Side-chain substitutions in a minibinder against RelE

The site on the bacterial addiction module toxin RelE poses a mixed chemical problem. A strand offers backbone groups that need hydrogen-bonding partners, while nearby helices present hydrophobic side chains interspersed with charged ones. A binder has to cover the nonpolar surface without stranding polar groups away from water.

Target sequence: MLTLVEQPAFTKNVLQVFEDDEYRELQTELVANPKVGDVIPHLSGLRKMRWGAKGKGKRGGARIIYLYLPKAGIIYLFYLFTKGDITDLKPEQKKRVAKLVTEIKEVYEK

Starting binder, 88 residues: MSRLFEEYRSGEPSYEVLPDFLIIYREKKGKLYAKEYDFLGGTAVIDLDTERNVTSREKLKLLEAFGDEIEEEFSDDLEELYRRGRRR

The two are predicted to dock like this:
């Protein structure tokens, strides 16, 4: 069993964007296939996947930013973008994200 | 972490305070849940009977059961948890 940890920003966005059954489908997909998202270069193993906002597959174009930590048995859900993307972040913001990911790895996989 | 839930026994302990986590165990309508808070404000809520993650709406219903108790009983623990996270 994989535990899904949600950052506050993710929780807020998922409540606004998805119906409950759509989020249950996302949870099911991630638990079944935690490596489905592409690794984002230079962000310490953070992954990005597309997911449909209305339960019609990936058509809606929401982007889920997450980290898979196999040793800890968790998926850490950081962000959900309906507009823009994590690549739109400024260098300072990317550095902060990379530091955050590194700290999470150290705490959860120590 | 998922491993933190493996050996919970109903009734004792009903919570765990760790350097980077607070984990609260509660029974609601005959079902056992665990809620984990981490040092960065990340949360997980697990239905321990089925070993499944709860959805957004399930979280909202459980917040009605957890929210007031957590704010009153564990407010100092949560404040200390987040203070340690900011010091990193």
């Amino acid at each position: 069993m994989l535990t899904l940890v949600e950052q506050p920003a993710f929780t807020k966005n998922v409540l606004q964007v998805f119906e409950d059954d759509e989020y249950r489908e996302l949870q099911t997909e991630l638990v079944a296939n935690p490596k489905v998202g592409d690794v984002i270069p230079h962000l310490s193993g953070l992954r990005k996947m597309r997911w449909g906002a209305k339960g019609k597959g990936k058509r809606g174009g929401a982007r889920i930013i997450y980290l898979y930590l196999p040793k800890a048995g968790i998926i850490y859900l950081f962000y959900l973008f309906t507009k823009g993307d994590i690549t739109d972040l400024k260098p300072e913001q990317k550095k902060r994200v990379a530091k955050l990911v590194t700290e999470i790895k150290e705490v959860y996989e120590k | 972490m998922s491993r933190l839930f493996e050996e919970y026994r109903s009734g004792e302990p009903s919570y765990e305070v760790l350097p980077d986590f607070l984990i609260i165990y509660r029974e609601k309508k005959g079902k056992l849940y665990a809620k984990e808070y981490d040092f960065l404000g990340g949360t997980a809520v697990i239905d321990l009977d089925t070993e499944r993650n709860v959805t957004s709406r399930e979280k909202l219903k459980l917040l009605e059961a957890f929210g007031d108790e957590i704010e009153e009983e564990f407010s100092d623990d949560l404040e200390e948890l987040y203070r340690r996270g900011r010091r990193r």

All structures here are computed, and each effect on binding comes from a calculated assessment of the interface rather than an experiment. Every candidate is made from the best design so far and compared with it. All substitutions are in the binder.

1. Thr43His underperforms the starting design in silico. Both residues, in the binder's fourth strand, form a backbone-to-backbone hydrogen bond with target Glu6, but binder Asp38 loses its nonpolar contact with target Tyr108. Threonine's branched side chain favors strand geometry, so it may support this pairing better than histidine does. The substitution is dropped.

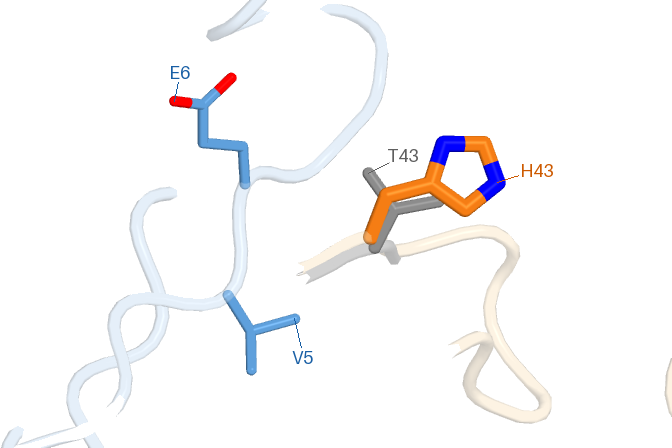
Thr43His beside target Val5 and Glu6, with the old side chain in gray, the new one in orange and target residues in blue. In every panel, a dashed line is a polar contact in that particular model; only those that persist from model to model count as bonds in the text.

2. With Phe21Arg + Ser56Thr, predicted affinity increases. In the second strand, Phe21 lies against target Val107 and Tyr108, whereas Arg21 has no lasting partner. In the binder's helix, Thr56 keeps serine's contacts with target Leu15 and Tyr23 and adds Val14, plausibly through its extra methyl group. Target Tyr108 also trades binder Asp38 for binder Asp20 as a hydrogen-bonding partner. Neither substitution can be credited separately, and both are carried forward.

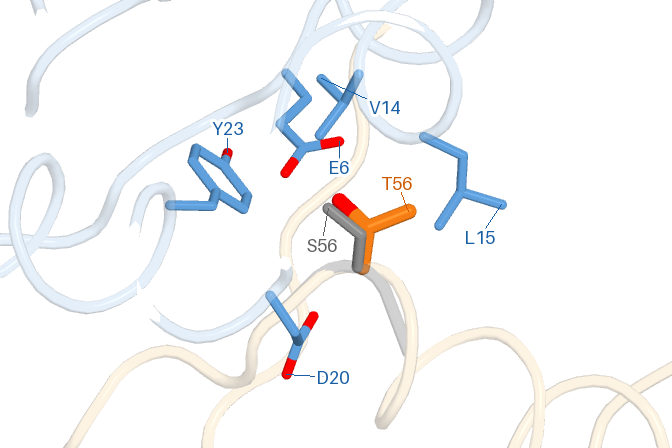
Ser56Thr among target Glu6, Val14, Leu15, Asp20 and Tyr23.

3. Ser14Tyr scores level with the best design so far. Neither side chain engages the target from this first-strand position, so the ring adds no binding surface. Some contacts lapse elsewhere, including the hydrogen bond from binder Asn53 to the backbone of target Leu2, without net effect. Ser14 stays.

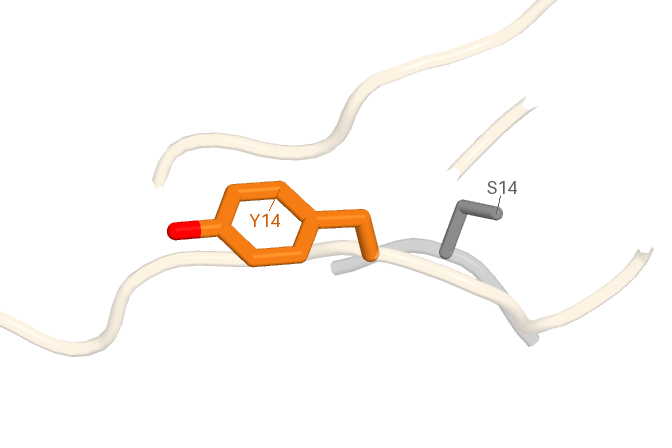
Ser14Tyr, with no target residue near enough to draw.

4. Lys59Tyr leaves predicted affinity essentially unchanged. Lys59, in the helix, forms a salt bridge with target Glu6, and tyrosine gives this up without finding another partner. The ion pair appears to contribute little, as is common when water competes for both charges. Lysine is retained.

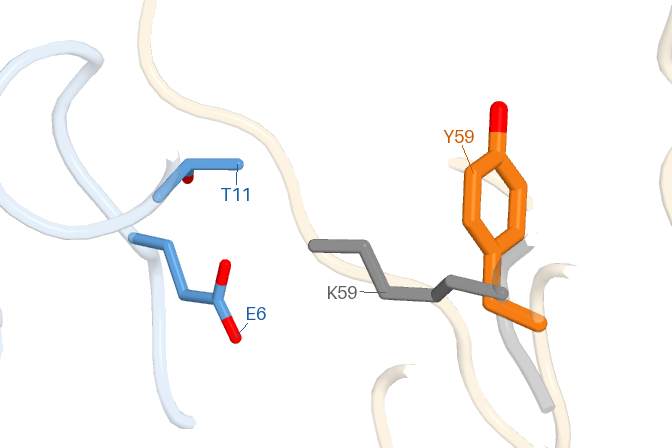
Lys59Tyr near target Glu6 and Thr11.

5. Arg57Ser + Lys59Glu performs comparably to the best design so far in silico. At helix position 57, serine still touches target Asp20 but no longer reaches Leu15. Glu59 loses the salt bridge with target Glu6, and binder Leu60 slips off target Leu15. Even a charge reversal at 59 is tolerated in this combination, which is not adopted.

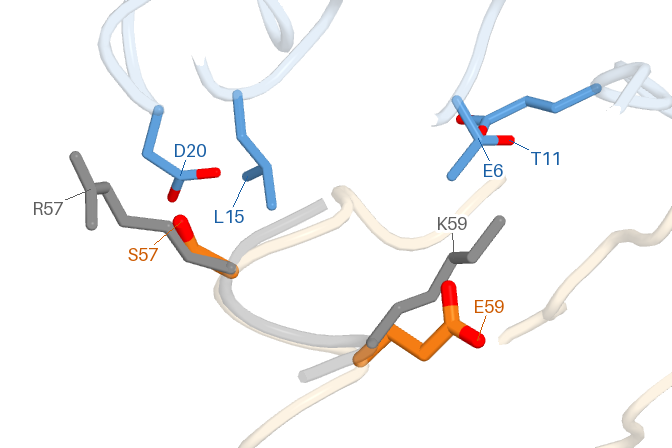
Arg57Ser + Lys59Glu with target Glu6, Thr11, Leu15 and Asp20.

6. Asn53Leu scores far below the best design so far. From the fifth strand, Asn53 hydrogen-bonds to the backbone of target Leu2 and Leu4 and rests against Thr3 and Leu4. Leucine is similar in size but lacks the amide that can both donate and accept hydrogen bonds, which probably explains the loss. The variant yields no reliable bound model, so its own contacts are unknown. Asn53 is kept.

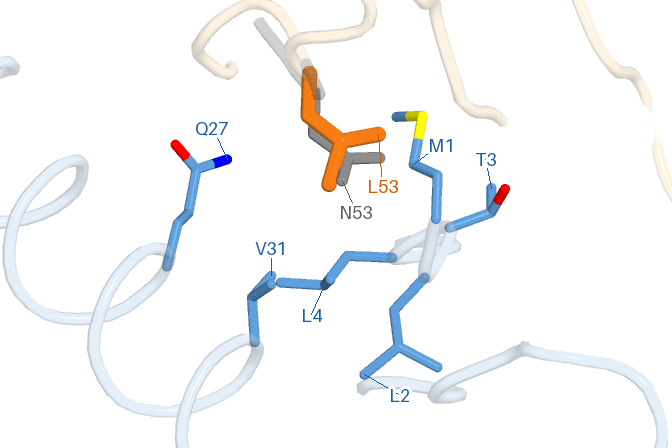
Asn53Leu near target Met1, Leu2, Thr3, Leu4, Gln27 and Val31.

7. Lys35Leu outperforms the best design so far in silico. Neither residue at this third-strand position holds a contact with the target, and the only change at the interface is that binder Asp38 no longer lies against target Tyr76. The contacts do not explain the gain, although an effect on the binder's own sheet is possible. Leu35 is carried forward.

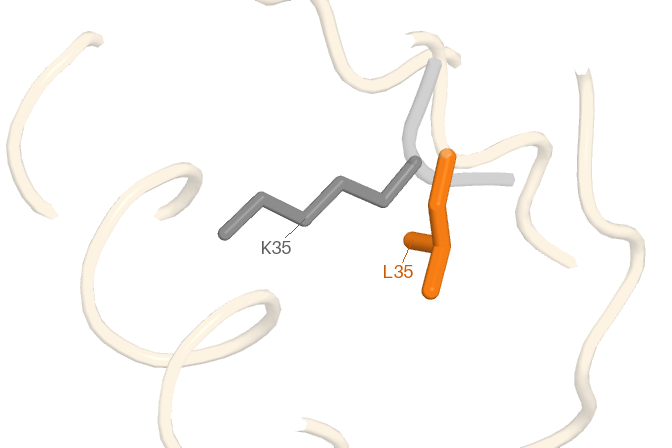
Lys35Leu, with no target residue within drawing distance.

8. Predicted affinity holds steady with Ser10Glu. This loop position has no persistent target partner before or after, so the added charge has nothing to pair with. The hydrogen bond between binder Thr55 and target Asp20 disappears at no evident cost. Serine remains.

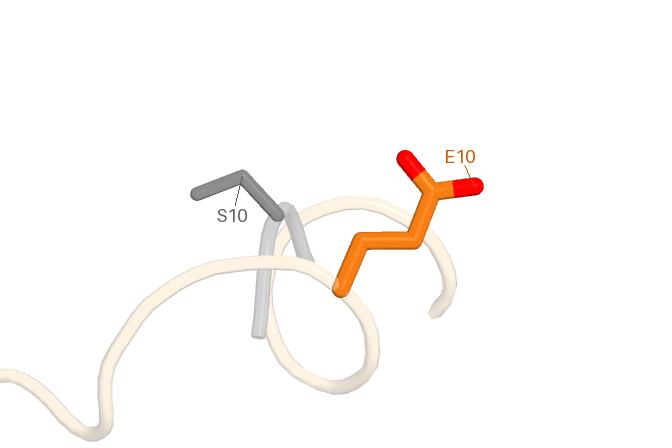
Ser10Glu, with the old binder overlaid on the new pose and no target residue close enough to show.

9. With Asp38Pro, predicted affinity decreases. At this stage Asp38, in the third strand, touches target Val5 and hydrogen-bonds to Gln7. Proline keeps only the Val5 contact, though the backbone of binder Gly41 picks up Gln7. Binder Asp20, Phe39 and Leu40 lose contacts with target Val107, Glu103 and Leu100, respectively. Proline's constrained backbone may distort the strand and the loop that follows it. The substitution is discarded.

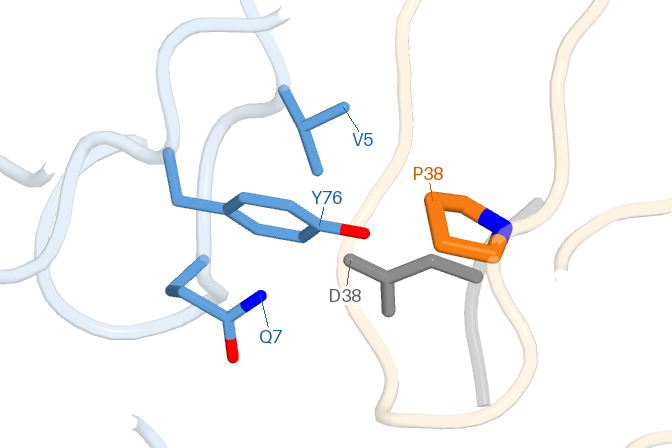
Asp38Pro with target Val5, Gln7 and Tyr76.

10. Gly41His + Val54Gln scores about the same as the best design so far. Position 41, in the fourth strand, only grazes target Pro8 with either residue. Loop position 54 hydrogen-bonds to target Gln27 through its backbone, which glutamine supplies as well as valine. Binder Glu58 comes near the similarly charged target Asp20, and binder Arg88 leaves target Glu103. Neither substitution is kept.

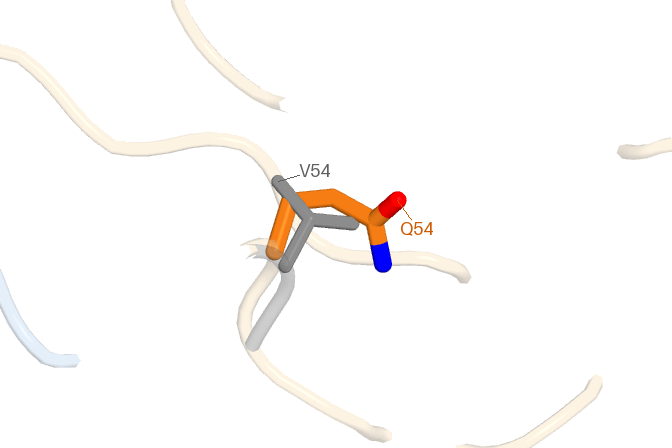
Val54Gln, shown without target residues because none is close enough to draw.

11. Glu51Gln makes no appreciable difference in silico. Glu51, in the fifth strand, rests against target Met1, and its neutral counterpart makes only a glancing contact there. Neither the charge nor the closer fit seems important. Glutamate stays.

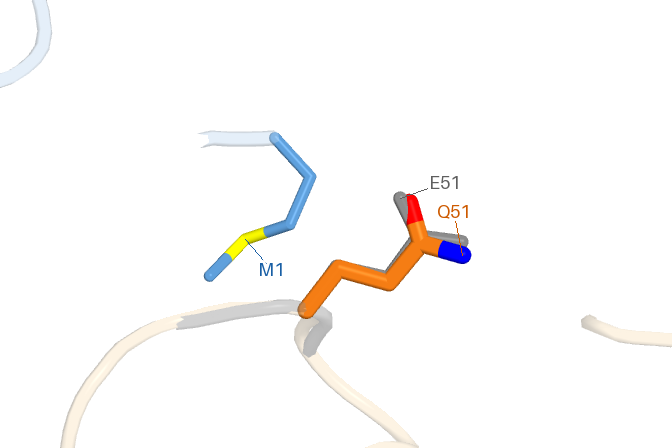
Glu51Gln beside target Met1.

12. Phe39Met scores on a par with the best design so far. From its loop, Phe39 covers Glu103, Ile104 and Val107 on the target's C-terminal helix, while methionine keeps only Glu103. The hydrogen bond from binder Thr55 to target Asp20 also lapses. A penalty might be expected from the lost hydrophobic coverage, and the contacts do not show why none appears. Phe39 is retained.

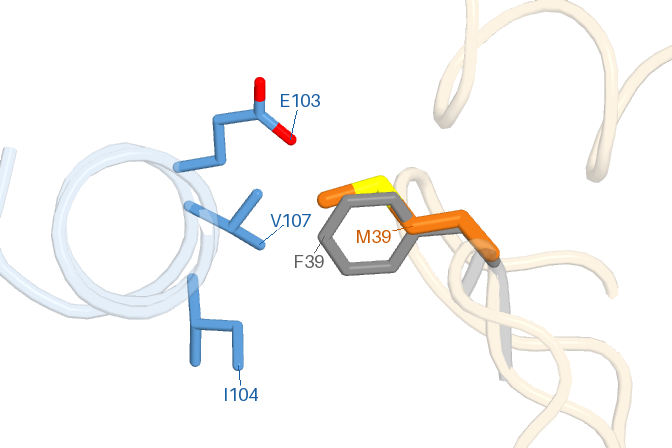
Phe39Met with target Glu103, Ile104 and Val107.

13. Predicted affinity is little altered by Glu51Arg. Like glutamine, arginine merely brushes target Met1, and binder Arg57 loses its hydrogen bond to the backbone of target Phe18. Negative, neutral and positive side chains all perform alike at 51, which suggests that charge matters little there. The substitution is set aside.

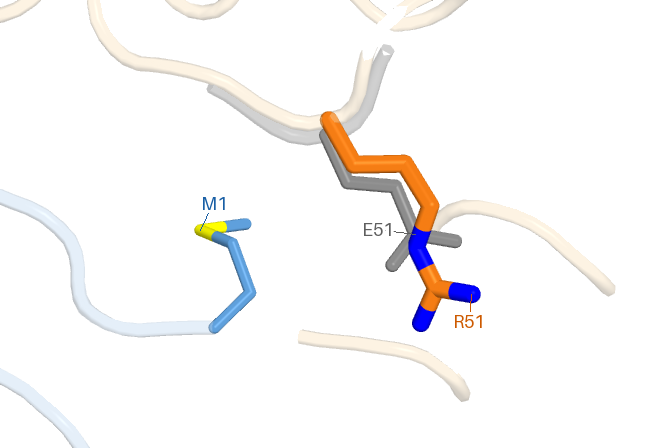
Glu51Arg beside target Met1.

14. Glu51Gln + Leu60Gln matches the best design so far in silico. Gln51 again loosens the contact with target Met1. In the helix, Leu60 touches target Thr11 and Leu15, whereas glutamine keeps only Thr11, and binder Lys59 settles against target Glu6. Since Glu51Gln alone is neutral, the leucine-to-leucine contact also appears dispensable. The pair is not carried forward.

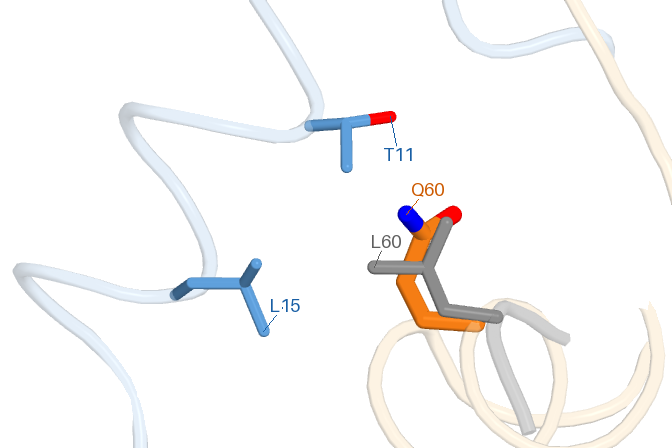
Leu60Gln with target Thr11 and Leu15.

15. Glu36Leu scores neither above nor below the best design so far. In the third strand, a marginal contact with target Thr3 gives way to a hydrophobic one with Val5, and binder Arg21 reaches target Tyr108. However, binder Asn53 loses contact with target Thr3 and its hydrogen bond to Leu2, and binder Thr55 loses its bond to target Asp20. The gains and losses may cancel. Glu36 remains.

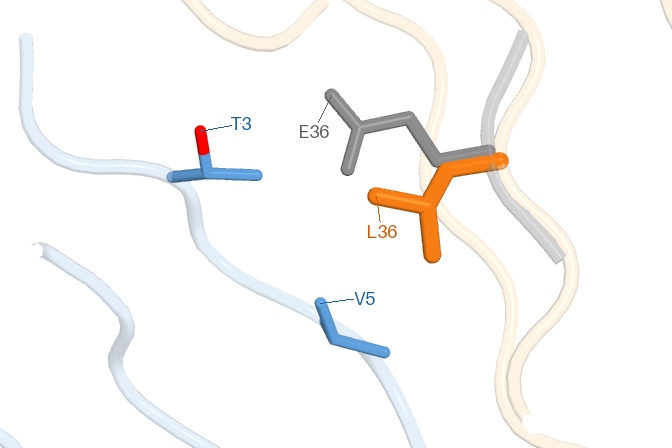
Glu36Leu near target Thr3 and Val5.

16. Glu36Thr + Arg57Lys leaves predicted affinity roughly where it is. Thr36 gives up glutamate's faint contact with target Thr3. Arg57 now hydrogen-bonds to the backbone of target Leu15 and Phe18, lies against Leu15 and Asp20, and forms a salt bridge with Asp20. Lysine retains only a simple contact with Asp20. As in candidate 5, arginine's interactions seem to be worth less than their appearance suggests. Neither substitution is adopted.

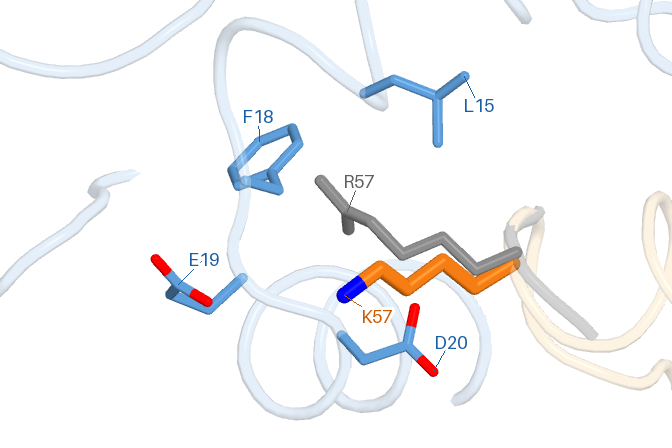
Arg57Lys with target Leu15, Phe18, Glu19 and Asp20.

17. Gly85Tyr produces no clear change in silico. Near the end of the binder's helix, tyrosine only skims target Glu103, as glycine does, and binder Arg88 loses its contact with that residue. The ring apparently finds little surface to bury. Glycine is kept.

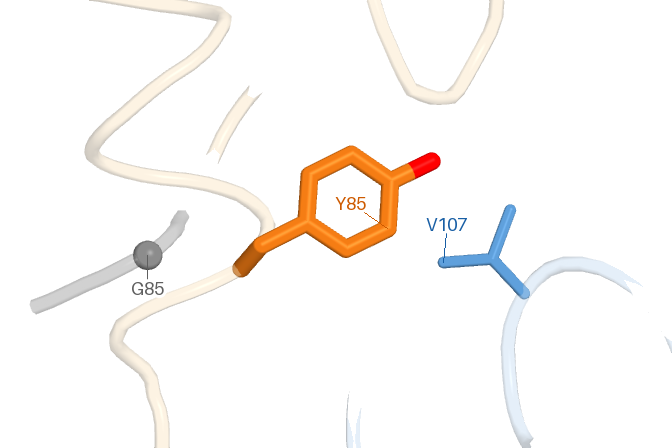
Gly85Tyr near target Val107.

18. Asp38Phe scores above the best design so far. Phenylalanine gives up aspartate's hydrogen bond to target Gln7 but lies across both Thr3 and Val5, and the backbones of binder Leu40 and Gly42 now bond to Gln7. Binder Asp20, Ala44 and Arg88 lose contacts with target Val107, Val5 and Glu103, respectively. Proline removes the same charge and underperforms, so the benefit probably comes from a broad nonpolar side chain that also suits a strand. Phe38 is carried forward.

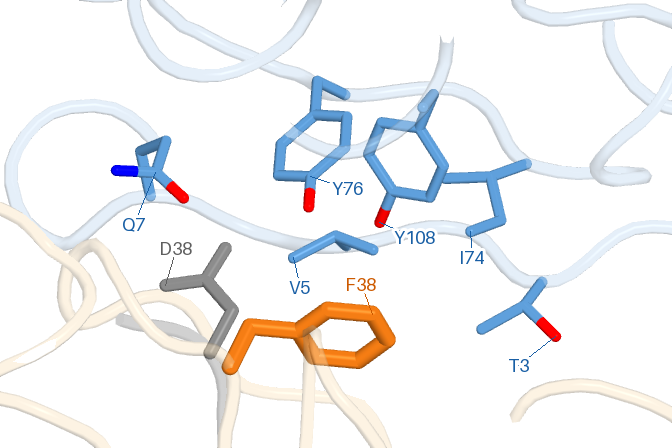
Asp38Phe among target Thr3, Val5, Gln7, Ile74, Tyr76 and Tyr108.

19. With Ile46Val, predicted affinity stays about the same. Both branched hydrophobic residues reach target Met1 from the fourth strand, so isoleucine's extra carbon appears unnecessary for that contact. Ile46 is retained.

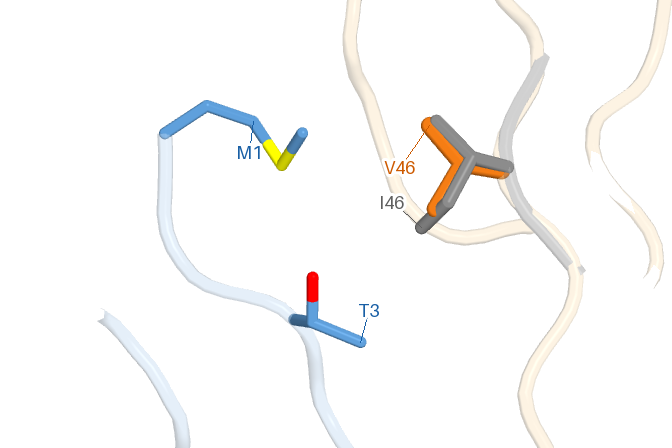
Ile46Val near target Met1 and Thr3.

The best design overall is candidate 18, which carries Phe21Arg + Lys35Leu + Asp38Phe + Ser56Thr. It scores far above the starting design, and its interface is predicted with confidence.

Final binder: MSRLFEEYRSGEPSYEVLPDRLIIYREKKGKLYALEYFFLGGTAVIDLDTERNVTTREKLKLLEAFGDEIEEEFSDDLEELYRRGRRR

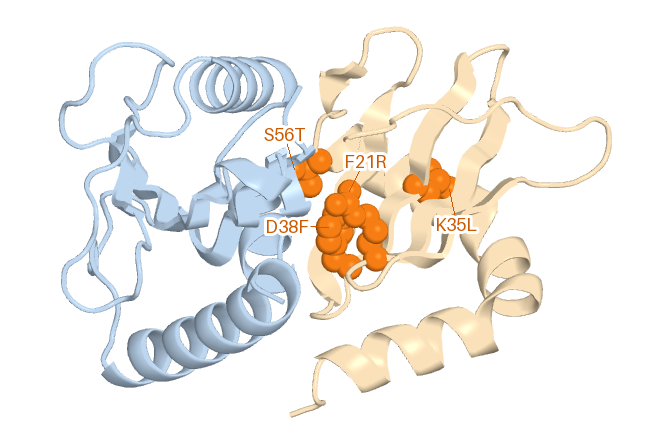
The final complex, with the target in pale blue, the binder in pale orange and side chains that differ from the start as orange spheres.

The predictions favor a binder that satisfies the backbone of the target's N-terminal strand and covers its side chains. The clearest requirements are an amide such as Asn53 to hydrogen-bond with target Leu2 and Leu4, and a large nonpolar residue such as Phe38 over target Thr3 and Val5. Threonine is preferred to histidine at binder position 43, opposite target Glu6, and either isoleucine or valine serves at 46, against target Met1.

On the target's helices, the final model places binder Thr56 against Val14, Leu15 and Tyr23, and binder Phe39 and Leu40 against the patch formed by Leu100, Glu103, Ile104 and Val107. Thr56 is supported only together with Arg21, methionine can replace Phe39, and Leu40 is untested. Leucine is also favored over lysine at binder position 35, despite making no lasting target contact.

The predictions give little weight to the binder's charges at 51, 57 and 59, or to added bulk at 14 and 85. They argue against proline at 38, histidine at 43 and, most strongly, exchanging the amide at 53 for a hydrophobic side chain such as leucine.